# A nanobody against an actinomycete DUF2218 protein

An aspartate on a short loop between two strands is the most distinctive residue of this site on the DUF2218 domain-containing protein from Actinomycetes. The strands beside it carry small alanine and valine side chains, bordered by charged residues.

Target sequence: MAETWTARAAVATDAAERYAKQLAAHLGRRAEVREEPGGRRVVLGDGSCLLVAGDTVLELSAEAPSAESLERVQHVVGSHLERFGSRRELVVDWSGPTS

Starting nanobody (VHH): EVQLVESGGGVVQPGGSLRLSCAASGFTFSLYVMYWYRQAAGIERELIASITSDGIAGYVKSVKGRFTISRDNSENTMYLQMNSLRAEDTGLYYCAKSSRTSLPGGSYESDGETYWGQGTLVTVSS

Backbone model:
Amino acid sequence: MAETWTARAAVATDAAERYAKQLAAHLGRRAEVREEPGGRRVVLGDGSCLLVAGDTVLELSAEAPSAESLERVQHVVGSHLERFGSRRELVVDWSGPTS
Amino acid sequence: EVQLVESGGGVVQPGGSLRLSCAASGFTFSLYVMYWYRQAAGIERELIASITSDGIAGYVKSVKGRFTISRDNSENTMYLQMNSLRAEDTGLYYCAKSSRTSLPGGSYESDGETYWGQGTLVTVSS
């Protein structure tokens, strides 16, 4: 059976939709972005991250078939988001990984 | 009818602690992202923390490490534990209900409105 590793973060921001669009557009230059109910999924290698913009929270749900792939997804998504939100000092804290 | 009632505010010295509560009714509390905001005199209301329906917390940098948001879905109550309080934390603290549901797997159905409580006052002074 395929192994699934997951990690989640809830980034507090009043600009959640703007950051979600910006992240999806930037990563989408080289990666597939799928529209899904509730949000956008960015496919990164054999893993992915779902971006869901709430009113004042950006939810991140990363998944991958291995811990190594999941760490890469977390790093790519987290570092880009923190860079985009550097003036606002965005904080991305992951609650995983878990299997 | 949605109701949000904050409590637990008061006067504390710098370095002190307070625990705020938000009692919720009139909606299915366990399905929604909840927020704490604060408003200091002369400043717009600012987001300070969020918590997903299943307890994933997020904080702005100014409170991270000092404040802890939590929720008890069985009691329809959200909390904010505030430690190491500073003068700049003085203000009116509001809980808020998101305009849409938060479910595992990213399914967010909207009821179209963000609801706010009346606020509870926190004063940090010596």

All structures and outcomes here come from calculation, and none from experiment. Numbering is sequential along each chain and follows no antibody scheme.

The aspartate is target D55, and at the start it takes hydrogen bonds from binder S99 and T114. Binder V33, Y35 and S50 lie against target V57, and binder D54 forms a salt bridge with target R8. Each mutant is built on, and compared with, the incumbent, the best binder so far.

## The target's D55–V57 segment

S50M/Y59W is predicted to be severely damaging. In the incumbent, CDR2 residue S50 rests on target V57, while binder Y59 grazes target A12 and V91. The mutant has no reliable pose, perhaps because the larger side chains crowd this face.

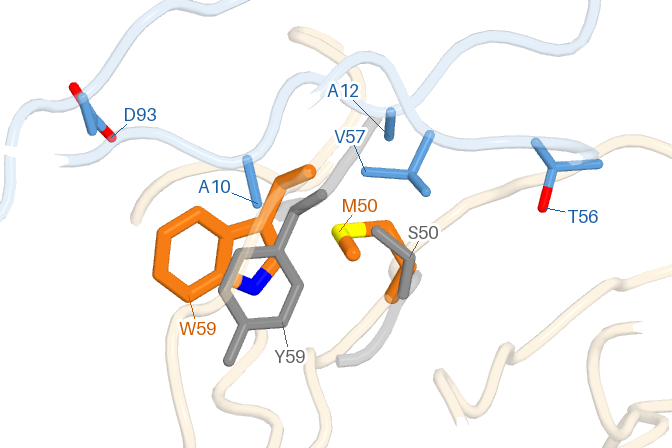
S50M/Y59W, with old side chains in gray, new ones in orange, and target A10, A12, T56, V57 and D93 in blue. The close-ups each come from a single predicted structure, whose polar contacts are dashed; some don't hold up in repeat predictions, and the text doesn't count them.

R100H/T114Y outperforms the start in silico and becomes the incumbent. In CDR3, R100 hydrogen-bonds to the backbone of target A53, whereas H100 lies against target G54 and D55 and bonds to the D55 backbone. Binder Y114 trades the threonine's hydrogen bond for packing against D55, and binder Y108 gains contact with target A53. Flat rings plausibly cover this loop well, although neither mutation can be credited alone.

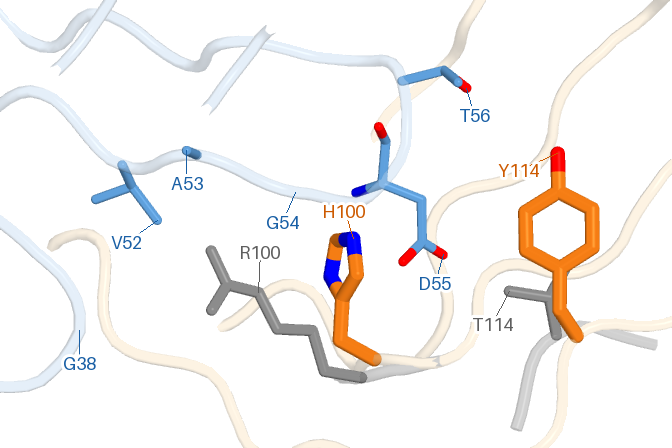
R100H/T114Y beside target A53, G54, D55 and T56.

## CDR2 and the CDR3 rim

The calculation strongly disfavors G58I/S102P. Binder G58, in CDR2, only skims target A10 and A12, and binder S102, in CDR3, has slight contact with target E59. The mutant cannot be placed with confidence. Isoleucine may need room that glycine does not, or proline may distort the loop.

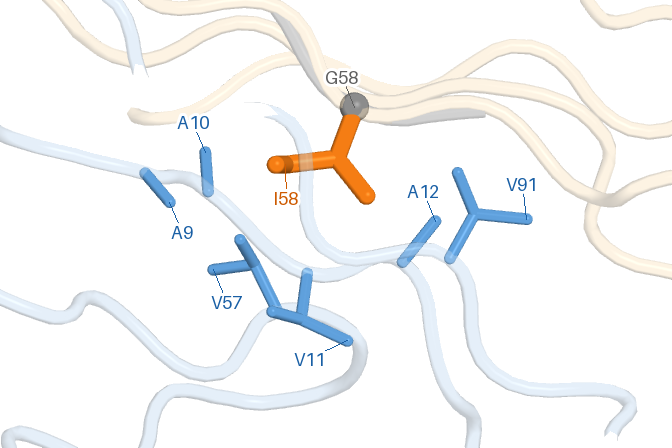
G58I laid onto the incumbent's pose, near target A10, A12 and V57.

S99E/S107W underperforms badly in silico. Binder S99 hydrogen-bonds to target D55 through both backbone and side chain, and binder S107 sits against target P37. No dependable pose emerges for the mutant. Replacing a hydroxyl with a negative charge beside an aspartate is a likely cost, though the bulky tryptophan may contribute.

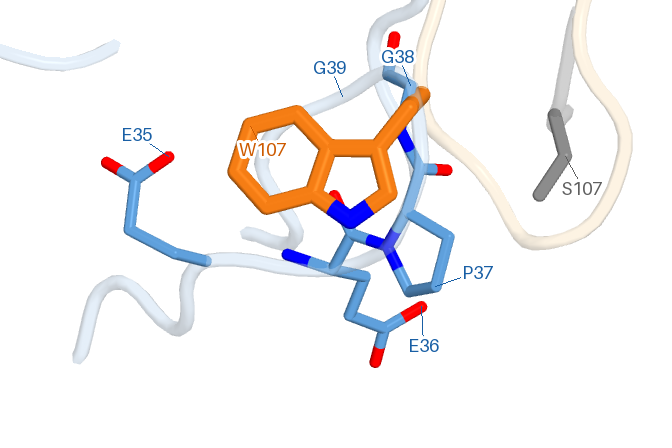
S107W laid onto the incumbent's pose, beside target E36, P37 and G38.

For G105I/G106T, the prediction is heavy damage. These CDR3 glycines only brush target L50 and V52, respectively, yet the mutant's placement is uncertain. With so little contact to lose, the cause may be a loop shape that β-branched residues adopt poorly.

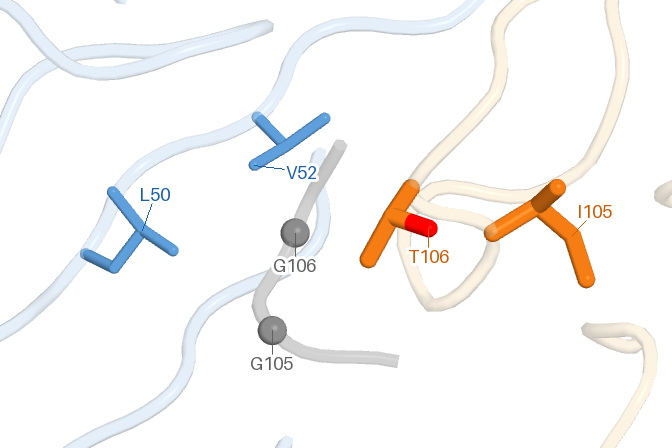
G105I/G106T laid onto the incumbent's pose, with target L50 and V52.

H100R/S107G is sharply disfavored by the calculation. It removes the histidine that covers target G54 and D55 and the serine that meets target P37, and it yields no trustworthy pose. The starting binder holds a pose with R100, so added flexibility from glycine, or the combination, may be responsible.

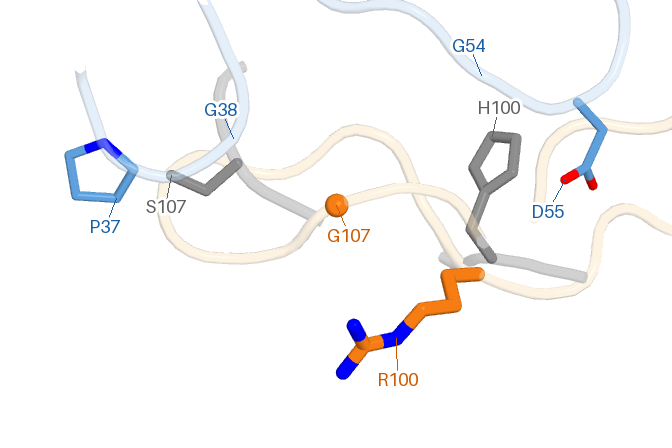
H100R/S107G with target P37, G38, G54 and D55.

## The target's R8–A12 strand and D55 loop

I56L/T101R is predicted to be highly advantageous, and both mutations join R100H/T114Y in the incumbent. In CDR2, I56 contacts target A9 and A10, while L56 also reaches target R8. Leucine branches farther from the backbone, which may suit the aliphatic part of that arginine. Binder position 101 has no steady target contact before or after, but an indirect effect cannot be excluded.

Elsewhere, binder S50 gains contact with target A12, and framework residue K61 gains a backbone-to-backbone hydrogen bond with target E89 and packing against target V91. Binder Y35 loses its packing against target D55 and its bonds to the backbones of D55 and T56. The benefit may therefore reflect a wider resettling of the interface.

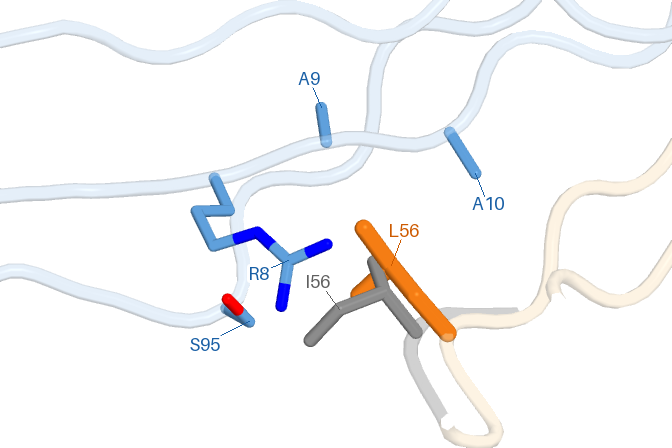
I56L beside target R8, A9, A10 and S95.

Y59F/S98T underperforms the new incumbent by a wide margin in silico. Binder Y59 lightly touches target A12, E89 and V91, and binder S98 hydrogen-bonds to target D55. The mutant, which has no reliable pose, loses a hydroxyl at the first position and adds a methyl at the second. Either small change could be to blame.

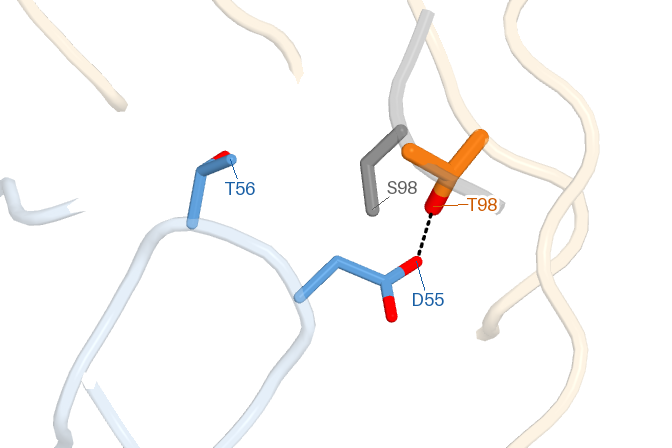
S98T next to target D55 and T56.

Y59F/G106K is also strongly disfavored by the calculation. Binder F59 still grazes target A12 and V91, while K106 gives up the glycine's faint contact with target V52. Binder S50 loses target A12 and its bond to the target T56 backbone, and binder H100 slips off target G54. Y59F is common to this mutant and the previous one, suggesting a role for the hydroxyl, though it is not tested alone.

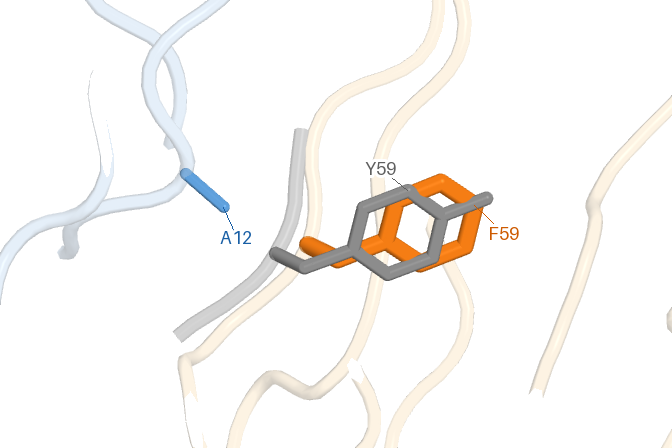
Y59F beside target A12.

Severe damage is predicted for Y35A/S50R. CDR1 residue Y35 leans on target T56, while binder S50 contacts target A12 and bonds to the T56 backbone. The mutant finds no convincing placement. Alanine may leave a gap, and arginine, like methionine earlier, may be too long for position 50.

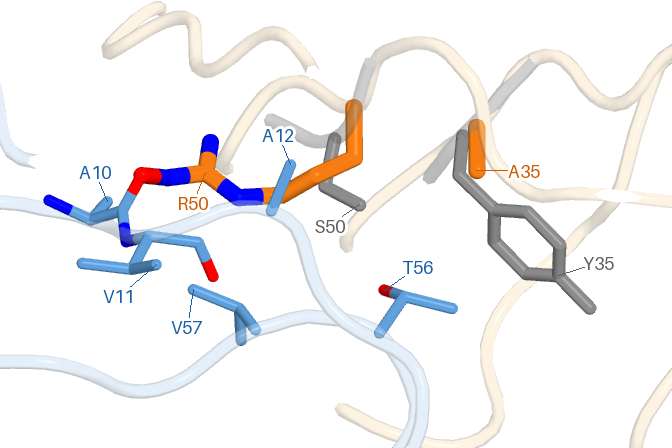
Y35A/S50R with target A10, A12, T56 and V57.

S98A/H100K is predicted to be tolerated, ranking about level with the incumbent, and is not carried forward. Binder A98 packs against target D55 where serine makes a hydrogen bond. Binder K100 keeps contact with D55 and bonds to it through the backbone but no longer covers target G54, and binder Y114 loses a hydrogen bond to D55. A positive charge near the aspartate may offset these losses.

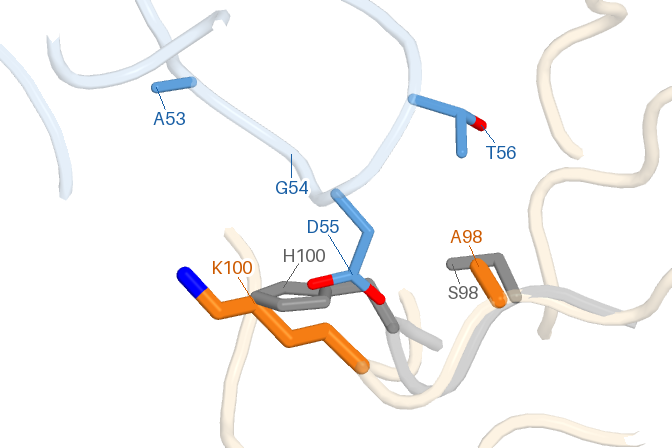
S98A/H100K around target A53, G54, D55 and T56.

## CDR2 against the target's strands

In silico, T52M/G58V underperforms markedly. Binder T52 rests against target E59, and binder G58 lies just over target A10 and A12. Both positions gain bulk and the pose becomes uncertain, as might happen if CDR2 were pushed away from the strands.

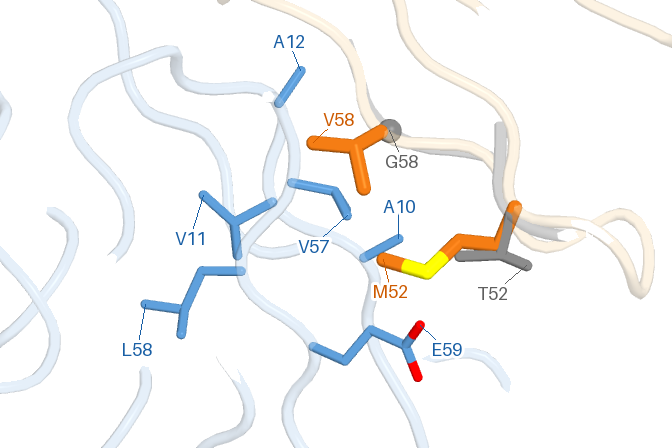
T52M/G58V laid onto the incumbent's pose, with target A10, A12, V57 and E59.

The calculation heavily disfavors D54W/G58M. Tryptophan cannot reproduce the salt bridge from binder D54 to target R8, and methionine adds a long side chain near target A10 and A12. There is no dependable pose, and the two possible costs cannot be separated.

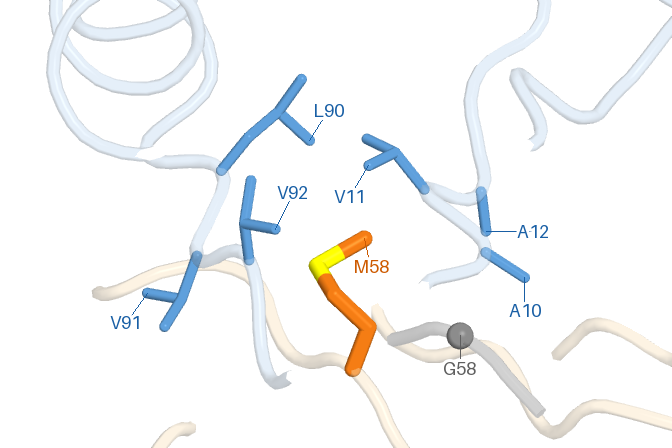
G58M near target A10, V11, A12 and V91.

T52N/A57E is predicted to be very damaging. Binder T52 meets target E59, and binder A57 just reaches target A10. The mutant cannot be placed reliably. Asparagine may pack less well than threonine, and glutamate may sit poorly beside a nonpolar alanine.

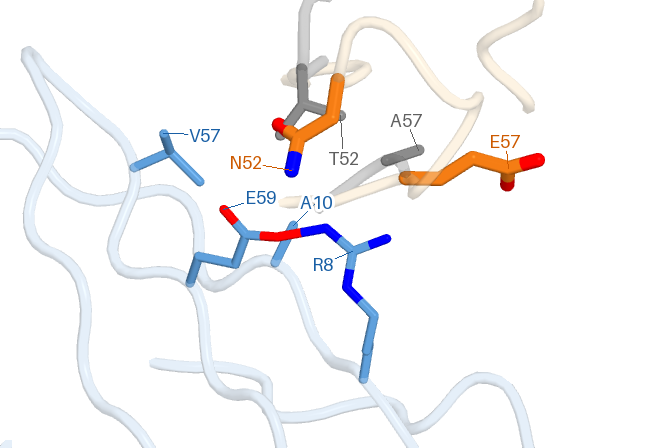
T52N/A57E with target R8, A10, V57 and E59.

V33L/G58D falls far below the incumbent in silico. It enlarges the CDR1 valine that lies on target V57 and introduces a charge near target A10 and A12, leaving no credible pose. Burying a carboxylate would be costly, although crowding by leucine is also possible.

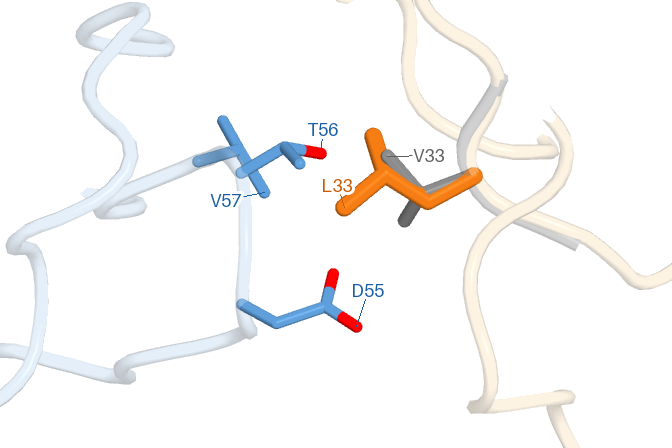
V33L laid onto the incumbent's pose, beside target D55, T56 and V57.

G58W/Y114R is strongly disfavored by the calculation. Binder Y114 both packs against and hydrogen-bonds to target D55, and binder G58 skims target A10 and A12. Arginine could in principle pair with the aspartate, but the mutant's pose is unresolved. Given the other replacements of G58, tryptophan is the likelier cause.

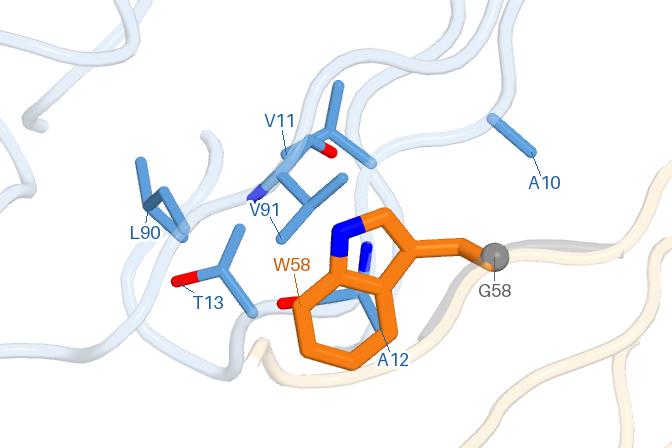
G58W laid onto the incumbent's pose, near target A10, A12, T13 and V91.

## The whole interface

The best design of the series is I56L/R100H/T101R/T114Y. It far outperforms the start in silico, and its interface is predicted with confidence.

Final nanobody: EVQLVESGGGVVQPGGSLRLSCAASGFTFSLYVMYWYRQAAGIERELIASITSDGLAGYVKSVKGRFTISRDNSENTMYLQMNSLRAEDTGLYYCAKSSHRSLPGGSYESDGEYYWGQGTLVTVSS

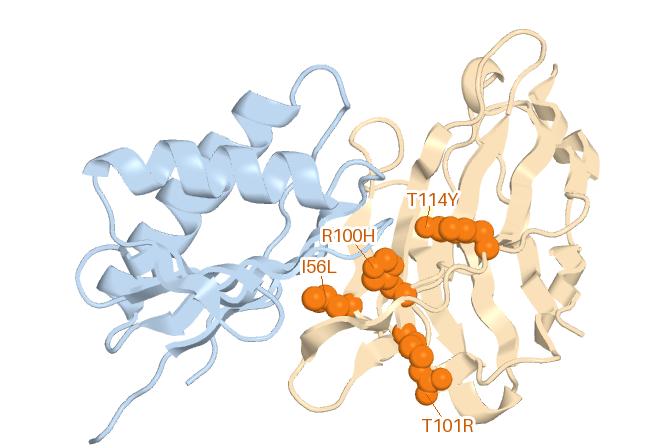
The final complex, with the target in pale blue, the binder in pale orange and the side chains of I56L/R100H/T101R/T114Y as orange spheres.

## What this target wants from a binder

Around target D55, the predictions favor hydrogen-bond donors and flat rings, supplied by binder S98, S99, H100 and Y114, with Y108 covering target V52 to G54 and bonding to target E59. Alanine at 98 with lysine at 100 is tolerated, whereas an acid at 99 is suspect.

Along the target's strands, they favor a close fit, with compact residues at binder positions 33, 50 and 52, leucine at 56 and an aspartate at 54 to pair with target R8. L56 is favored together with R101, as H100 is with Y114. Binder Y35 and L47 add packing, and framework residues K61, S62 and K64 meet the target's E89–D93 stretch.

The clearest thing to avoid is a side chain at binder position 58, since every replacement tried belongs to a far worse mutant. Long residues at 50, changes to Y59 or S107, and loss of the glycines at 105 and 106 also appear disfavored. All these warnings rest on paired mutations, but together they suggest that the predictions favor small residues where the chains approach closely and larger rings around the aspartate loop.